The target is a plasmid stabilization protein from Bacteroidota, or possibly one domain of it: MVTNNIEIVWTKPAQNQLREIYKYISKESIQNATRVINDLTHAVANIANHPEKHKIDQYKTDNDGTYRASEKHHFRVSYRNENQIIRILRIRHTKMNP

The starting binder is an antibody Fv: VH: QVQLQESGPGLVKPSQTLSLTCSFSGFYSSDDPYEAGWIRQPSGKGLEWLAHIDWKGKKSYNPSLKSRLTISKDTSKNQVSLKITSVTAADTAVYFCARSHYNLKMIESWGQGTLVTVSS VL: DIQMTQSTSSLSASVGDRVTITCRASQSVDNDLNWYQQKPGKAVKLLIYWASDLYSGVPSRFSGSGSGTDYTLTISSLQQEDFATYFCQQTFSLPWTFGQGTKLEIK

Computed backbone of the complex, before any changes:
């Protein structure tokens, strides 16, 4: 039986935040900006492999267990796992308001 | 910084397979992930996006050419390859490899291009 | 496929001129629009990404603007090294597609 056809969807806010991360880092180093973006993209792809592995998002009110977060490179990736779709909701620096 | 260099056959006969290689050099560390793409430009014409391969090896192709294209990556050699089967004169073009970012939706840098002529 | 149209294929201008190159998409591309410069014998260069962001090392006389379906590249004071062909590109959906180019020639 075919099972794990999980789709990753980037919300517009998450895409914009990824772009802002790239812009910020690339002012100092394009190579480092590319490395961080690739590592964040890898972290997102790994969410699809184990979507319940990461902590429930404690900052989401009325969380029915579908809102989760993952951290990489001092960035927090917030997502929702519903019906074989993982929606990337936000990417924020861990020292910023989640 | 990262450098891209295309390598190709120059001349290919119709119906044969065109094979292209892009060598990446100048990576800062041994585990630098990268994504790559191929674009072509027939003489006096516009640019045509062909294919992309991400750092995990996920492939994307231009649907108009998908049945004839194969992109692949050899991370041990820092190389990305493109094959185009069953070539015709319409495949005569300058072929560029590129450092491209699928999720950022941009082509950051390009090689200088290599001309491939399909002629009998 | 999203078609990208640059209505002007060739444009003549003089050093010091303000030059505007336009690009229209067949549907909204939500600022997923990049600009490239191509010179004979040289690698293609990224100028502007995401409609209006200037790539590192690109002179500030280059700027991008627009939204939806209509985008522009502006060179505020043309320099000798700016004579080239300019392409827009959408990255909103696959396949990524390019305008046919606008060749900027010395008058």
């Amino acid at each position: 039986m075919v099972t794990n056809n999980i789709e990753i969807v980037w919300t517009k806010p998450a895409q914009n935040q990824l772009r802002e991360i790239y812009k910020y880092i690339s002012k100092e180093s394009i190579q480092n900006a590319t490395r961080v973006i690739n590592d964040l993209t890898h972290a997102v792809a790994n969410i699809a492999n184990h979507p319940e592995k990461h902590k429930i998002d404690q900052y989401k009110t009325d969380n029915d267990g579908t809102y989760r977060a993952s951290e990489k490179h001092h960035f927090r990736v917030s997502y929702r796992n519903e019906n074989q779709i993982i929606r990337i909701l936000r990417i924020r620096h861990t020292k910023m308001n989640p | 910084q990262v450098q891209l260099q295309e390598s190709g056959p120059g001349l290919v006969k119709p119906s044969q397979t065109l094979s292209l290689t892009c060598s990446f050099s100048g990576f800062y560390s041994s585990d630098d992930p990268y994504e790559a793409g191929w674009i072509r430009q027939p003489s006096g014409k516009g640019l045509e996006w062909l294919a992309h391969i991400d750092w995990k090896g996920k492939k994307s192709y231009n649907p108009s050419l998908k049945s004839r294209l194969t992109i692949s990556k050899d991370t041990s050699k820092n190389q990305v390859s493109l094959k185009i089967t069953s070539v015709t004169a319409a495949d005569t073009a300058v072929y560029f490899c590129a450092r491209s970012h699928y999720n950022l939706k941009m082509i950051e840098s390009w090689g200088q291009g290599t001309l491939v002529t399909v002629s009998s | 496929d999203i078609q990208m149209t640059q209505s002007t294929s060739s444009l003549s201008a003089s050093v010091g001129d303000r030059v505007t190159i336009t690009c229209r998409a067949s549907q909204s591309v939500d600022n997923d629009l990049n600009w490239y410069q191509q010179k004979p014998g040289k690698a293609v260069k990224l100028l502007i990404y995401w409609a209006s962001d200037l790539y590192s090392g690109v002179p500030s006389r280059f700027s991008g603007s627009g939204s939806g379906t209509d985008y522009t590249l502006t060179i505020s004071s043309l320099q000798q090294e700016d004579f080239a062909t300019y392409f827009c590109q959408q990255t909103f959906s696959l396949p990524w597609t390019f305008g046919q180019g606008t060749k900027l020639e010395i008058k």

The site is mostly helical. One stretch offers Leu18 and Tyr22 among the positively charged Lys12, Arg19 and Lys23, another runs from Ile30 to Ala45, and a strand contributes Trp10. Target residues carry no prefix, while H: and L: mark the binder's heavy and light chains, each numbered sequentially. All structures and binding effects described here are computed, not measured.

Round 1 changes H:proline 33 to threonine and H:asparagine 103 to leucine. The proline rests on Asn38 with a backbone hydrogen bond, and the asparagine hydrogen-bonds to Gln15 and Thr41. Computed binding goes up, and this becomes the current lead. H:Thr33 touches Asn38 and His42, while H:Leu103 lies against Trp10 and Leu18, nonpolar neighbours that probably suit it better than they suit an amide.

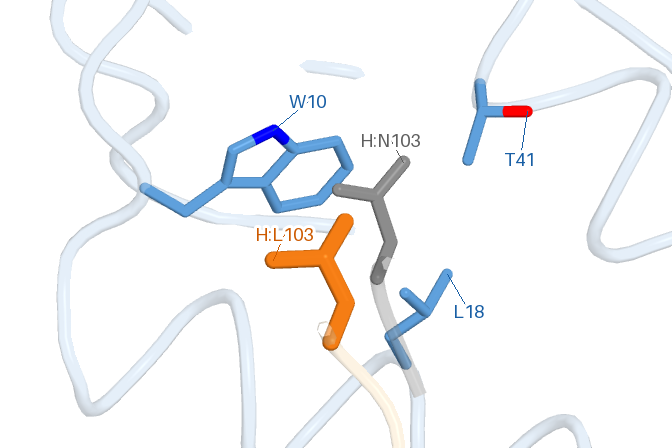
H:asparagine 103 to leucine near Trp10, Leu18 and Thr41, with the old side chain gray, the new one orange and target residues blue. Dashes in these pictures mark polar contacts in a single prediction; only those that persist from model to model count as bonds in the text.

Round 2 takes H:tyrosine 28 to leucine and H:aspartate 31 to tyrosine. The old tyrosine leans on Arg35, and the aspartate grazes His42. The score is about level, so the current lead stays. H:Leu28 meets Gln31 and Arg35, and H:Tyr31 meets Asp39 and His42, showing that added contact need not improve a design.

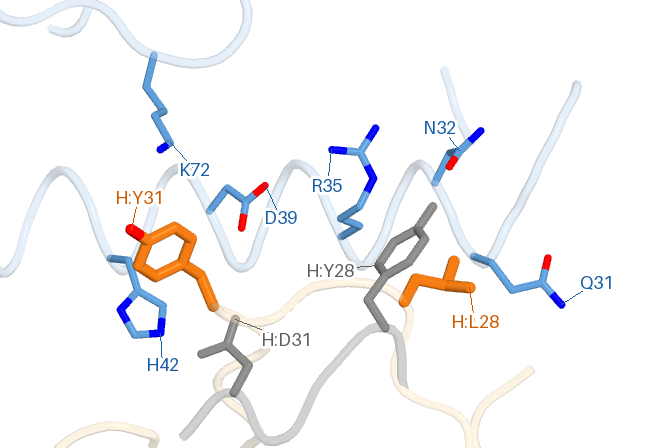
H:tyrosine 28 to leucine and H:aspartate 31 to tyrosine near Gln31, Arg35, Asp39 and His42, with the old binder overlaid on the new pose.

Round 3 changes H:leucine 103 to aspartate, beside Trp10 and Leu18, and L:serine 56 to glutamine, beside Ile30. The variant is expected to be a far weaker binder and is dropped. L:Gln56 still reaches Ile30, but H:Asp103 trades its nonpolar partners for Thr41. Placing a charge by that greasy patch is the likely cost.

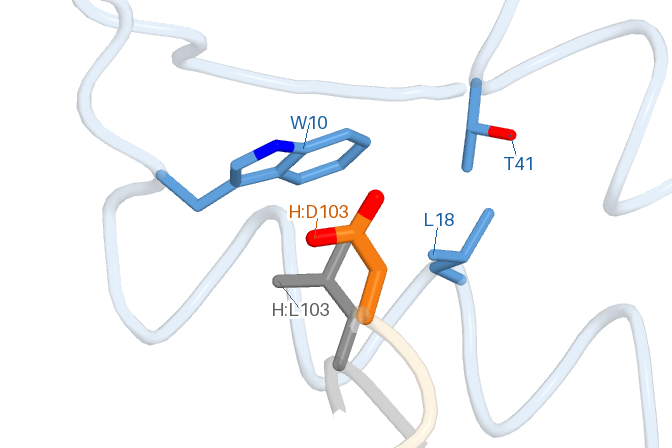
H:leucine 103 to aspartate, with Trp10, Leu18 and Thr41.

Round 4 pairs H:threonine 33 to histidine with L:aspartate 53 to valine. The threonine touches Asn38 and His42, and the aspartate forms a salt bridge with Lys23. The pair is far inferior by the score and is not kept. No reliable pose emerges, so contacts cannot explain the result.

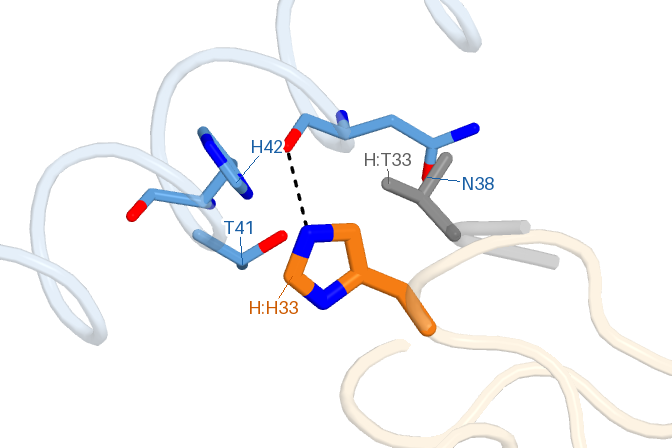
H:threonine 33 to histidine, with Asn38, Thr41 and His42.

Round 5 takes H:tyrosine 28 to serine, next to Arg35, and returns H:threonine 33 to proline, next to Asn38 and His42. Computed binding hardly moves, and the current lead stands. H:Ser28 hydrogen-bonds to Arg35, and H:Pro33 regains its backbone bond to Asn38. This hints that the leucine mattered more in round 1, though the serine could be masking a loss.

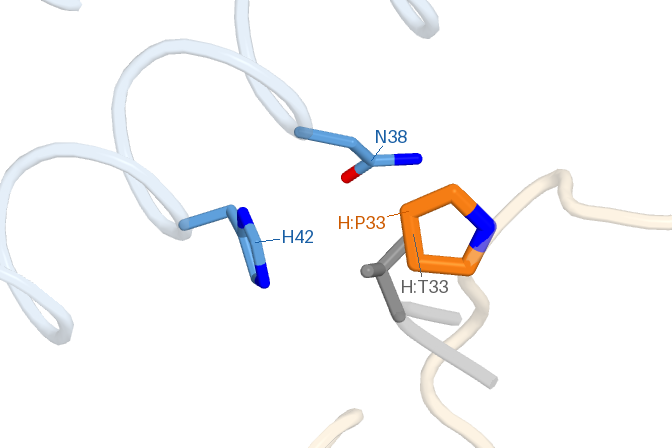
H:threonine 33 to proline, beside Asn38 and His42.

Round 6 changes H:leucine 103 to phenylalanine and H:methionine 106 to tyrosine. The leucine covers Trp10 and Leu18, and the methionine covers Tyr22. These substitutions are predicted to diminish binding and are set aside. H:Phe103 keeps both partners and adds Gln15, but H:Tyr106 only brushes Tyr22, and H:Leu104 loses Leu18 and Arg19. The two rings may disturb the seating of this loop, CDR-H3.

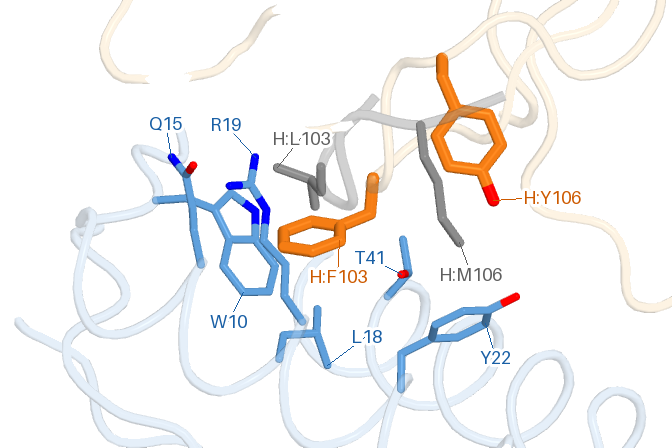
H:leucine 103 to phenylalanine and H:methionine 106 to tyrosine, with Trp10, Gln15, Leu18 and Tyr22.

Round 7 combines H:aspartate 32 to asparagine with L:tryptophan 50 to lysine. The aspartate has no lasting target contact, while the tryptophan rests on Arg19. The result is superior by the score and becomes the current lead. L:Lys50 stays against Arg19 and forms a salt bridge with Glu20, while H:Asn32 still lacks a steady partner. The new charge pair may help, but neither substitution is tested alone.

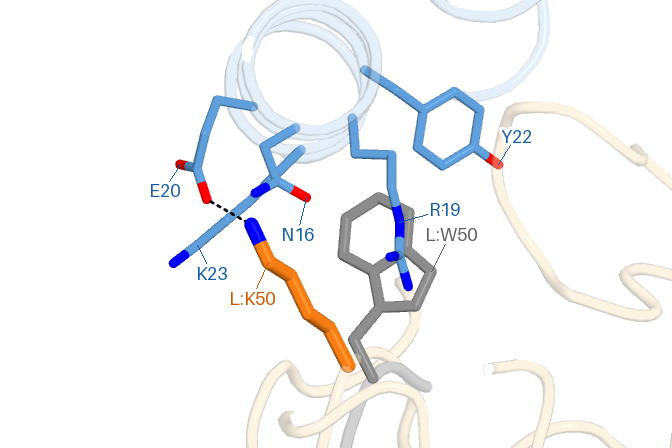
L:tryptophan 50 to lysine, with Arg19, Glu20, Tyr22 and Lys23.

Round 8 changes H:serine 29 to leucine, H:methionine 106 to phenylalanine and L:lysine 50 back to tryptophan. The serine has no steady partner, the methionine touches Tyr22, and the lysine engages Arg19 and Glu20. The trio is predicted to boost binding and is carried forward as the current lead. H:Leu29 makes no lasting contact, H:Phe106 meets Tyr22, and L:Trp50 spans Arg19, Tyr22 and Lys23. Elsewhere, H:Asn32 gains a hydrogen bond to Asn38. Surrounding Tyr22 with aromatic rings plausibly outweighs the lost salt bridge, though the credit cannot be divided.

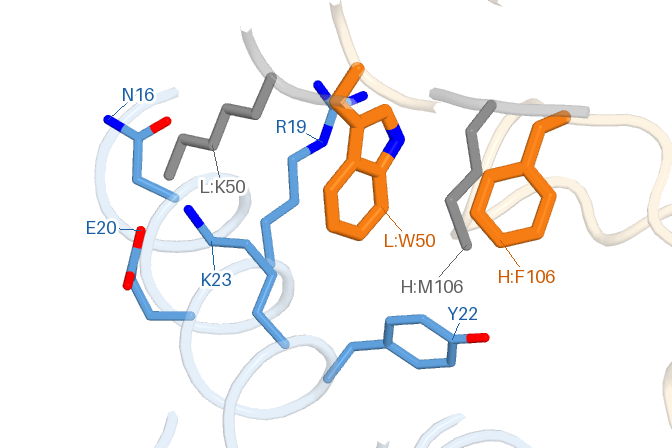
L:lysine 50 to tryptophan and H:methionine 106 to phenylalanine, with Arg19, Glu20, Tyr22 and Lys23.

Round 9 takes H:threonine 33 to valine and H:leucine 104 to valine. The threonine now hydrogen-bonds to Asn38 and touches Thr41 and His42, while the leucine spans Tyr22 and Ile37. Computed binding goes down sharply, leaving the current lead in place. H:Val33 loses the hydrogen bonds and His42, and H:Val104 no longer reaches Ile37. A missing hydroxyl and a shorter side chain are both plausible causes.

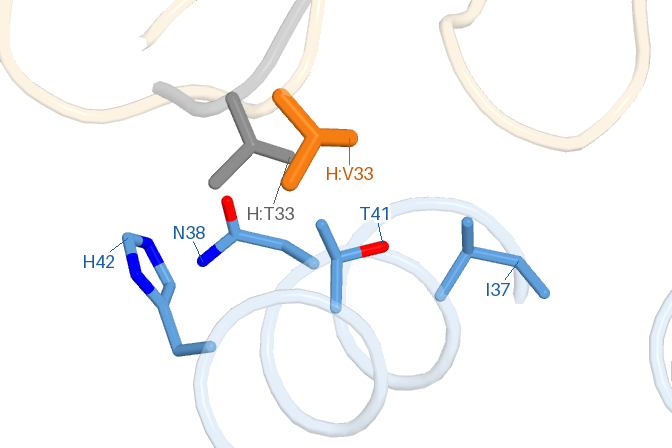
H:threonine 33 to valine, with Ile37, Asn38, Thr41 and His42.

Round 10 changes H:glutamate 108 to tyrosine and L:aspartate 32 to serine. The glutamate skims Tyr22 and Ile30, and the aspartate forms a salt bridge with Arg19. This design is expected to be a weaker binder and is discarded. H:Tyr108 only grazes Thr34, and L:Ser32 has no stable contact, so the broken salt bridge seems the likelier cause.

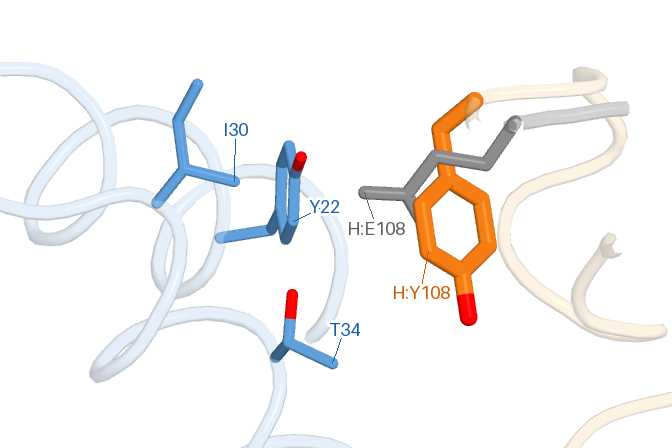
H:glutamate 108 to tyrosine, with Tyr22, Ile30 and Thr34.

Round 11 takes H:tyrosine 34 to phenylalanine and H:phenylalanine 106 to valine. The old rings rest on the target's Thr34 and Tyr22, respectively. By the score the variant is far inferior, and the current lead holds. The pose shifts, H:Phe34 merely brushes Asn38, and H:Val106 loses Tyr22, perhaps because it is too short.

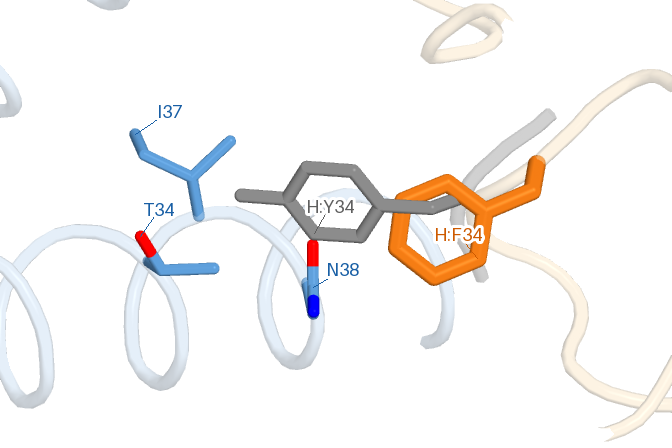
H:tyrosine 34 to phenylalanine, with the target's Thr34, Ile37 and Asn38.

Round 12 changes H:tyrosine 34 to proline, H:leucine 103 to proline and H:phenylalanine 106 to leucine. The tyrosine touches Thr34, the leucine sits among Trp10, Leu18 and Leu40, and the phenylalanine meets Tyr22. The set is predicted to diminish binding greatly and is dropped. H:Pro34 makes only glancing contact, H:Pro103 loses Leu40, and H:Leu106 leaves Tyr22. The prolines may also restrict the backbone unfavorably.

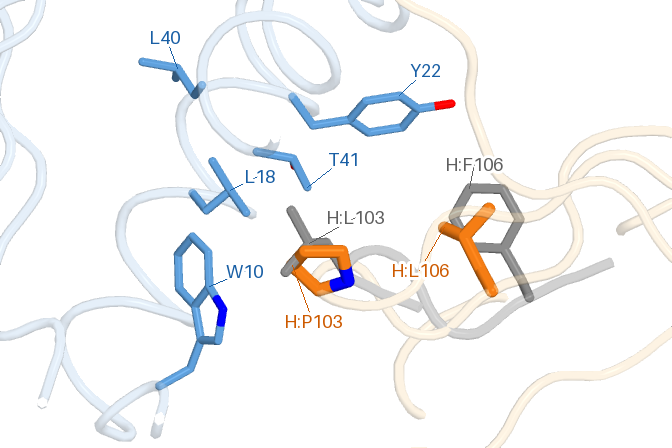
H:leucine 103 to proline and H:phenylalanine 106 to leucine, with Trp10, Leu18, Tyr22 and Leu40.

Round 13 pairs H:threonine 33 to histidine with L:aspartate 53 to tryptophan. The threonine engages Asn38, Thr41 and His42, and the aspartate pairs with Lys23. Computed binding goes down steeply, so neither is kept. L:Trp53 touches Lys23 but cannot form a salt bridge. H:His33 retains Thr41 and His42 but holds Asn38 only by a backbone bond. H:Trp55 loses Thr41 and His42, suggesting that the histidine crowds it out.

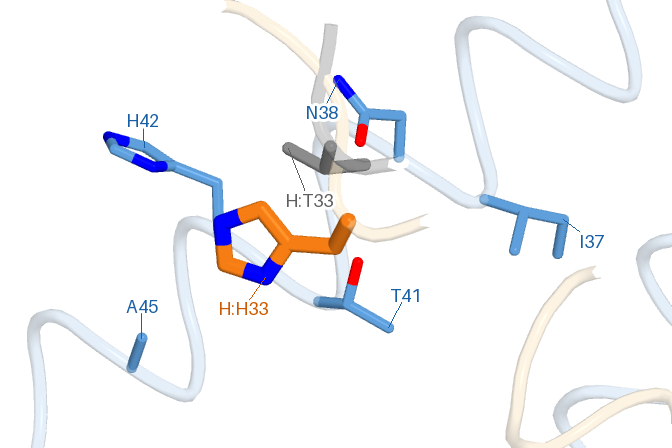
H:threonine 33 to histidine, with Asn38, Thr41, His42 and Ala45.

Round 14 changes H:tryptophan 55 to histidine, H:leucine 104 to phenylalanine and H:phenylalanine 106 to methionine. The tryptophan covers Thr41, His42 and Ala45, while the other two share Tyr22 and the leucine also reaches Ile37. A far weaker binder is expected, and the current lead remains. The pose is too uncertain to show which substitution is responsible.

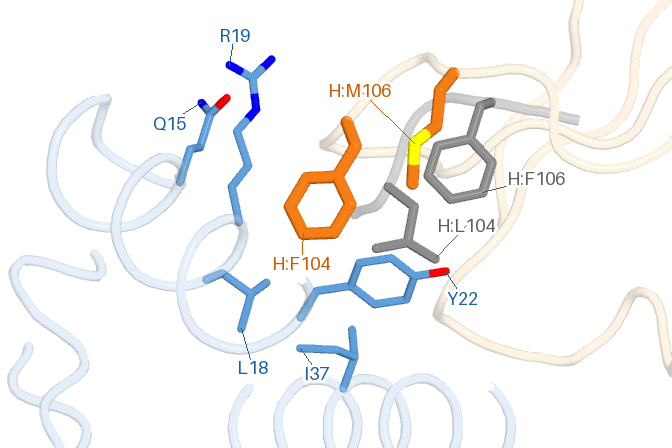
H:leucine 104 to phenylalanine and H:phenylalanine 106 to methionine, with Leu18, Arg19, Tyr22 and Ile37.

Round 15 takes H:phenylalanine 106 to tyrosine and, in the framework, L:tyrosine 49 to phenylalanine. Both old rings lie against Tyr22. The exchange is far inferior by the score and is not adopted. L:Phe49 keeps Tyr22, but H:Tyr106 loses it, the pose shifts, and H:Asn32 and H:Thr33 lose their bonds to Asn38. Together with round 6, this suggests that a hydroxyl fits poorly at H:106.

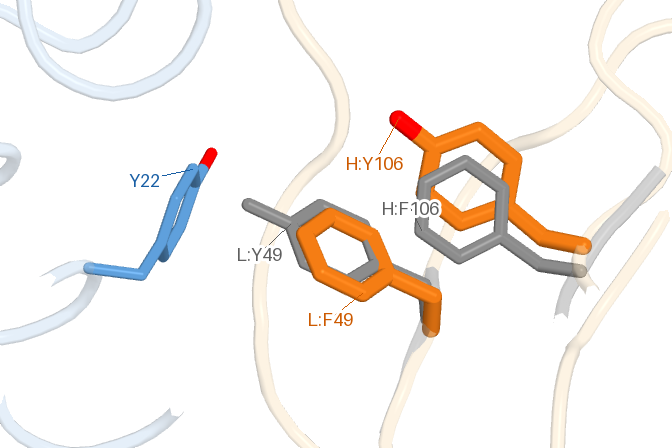
H:phenylalanine 106 to tyrosine and L:tyrosine 49 to phenylalanine around Tyr22, with the old binder overlaid on the new pose.

The best design overall comes from round 8: VH: QVQLQESGPGLVKPSQTLSLTCSFSGFYLSDNTYEAGWIRQPSGKGLEWLAHIDWKGKKSYNPSLKSRLTISKDTSKNQVSLKITSVTAADTAVYFCARSHYLLKFIESWGQGTLVTVSS VL: DIQMTQSTSSLSASVGDRVTITCRASQSVDNDLNWYQQKPGKAVKLLIYWASDLYSGVPSRFSGSGSGTDYTLTISSLQQEDFATYFCQQTFSLPWTFGQGTKLEIK

It differs from the start at H:Leu29, H:Asn32, H:Thr33, H:Leu103 and H:Phe106. Its interface is modelled with confidence, and it is expected to be a far stronger binder than the start.

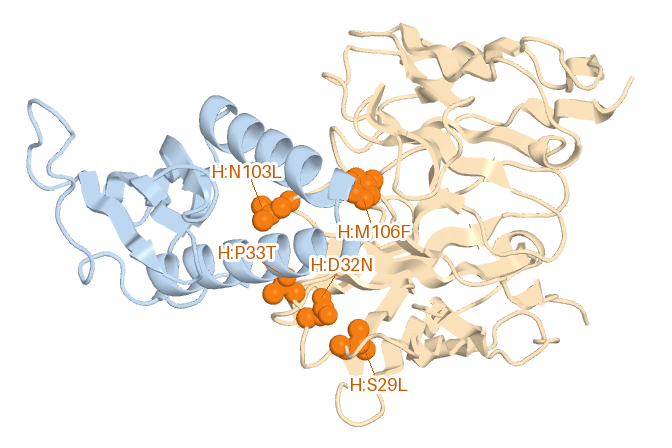
The whole final complex, with the target pale blue, the binder pale orange and side chains that differ from the start as orange spheres.

Against this target, the predictions favor a nonpolar core in CDR-H3: leucine at H:103 for Trp10, Leu18 and Leu40, leucine at H:104 to span Tyr22 and Ile37, and phenylalanine at H:106 to join L:Tyr49 and L:Trp50 around Tyr22. Along the other helical stretch, they favor a compact residue at H:33, where threonine shares hydrogen bonding to Asn38 with H:Asn32, while H:Tyr34 covers Thr34 and H:Trp55 covers Thr41, His42 and Ala45. Aspartates at L:30, L:32 and L:53 complement Lys12, Arg19 and Lys23.

The disfavored designs put charge, proline or a ring at H:103, resize H:104, place tyrosine or a smaller aliphatic residue at H:106, use histidine or valine at H:33, or remove the salt bridges to Arg19 or Lys23. Because every round combines substitutions, these preferences are inferred from patterns rather than established one residue at a time.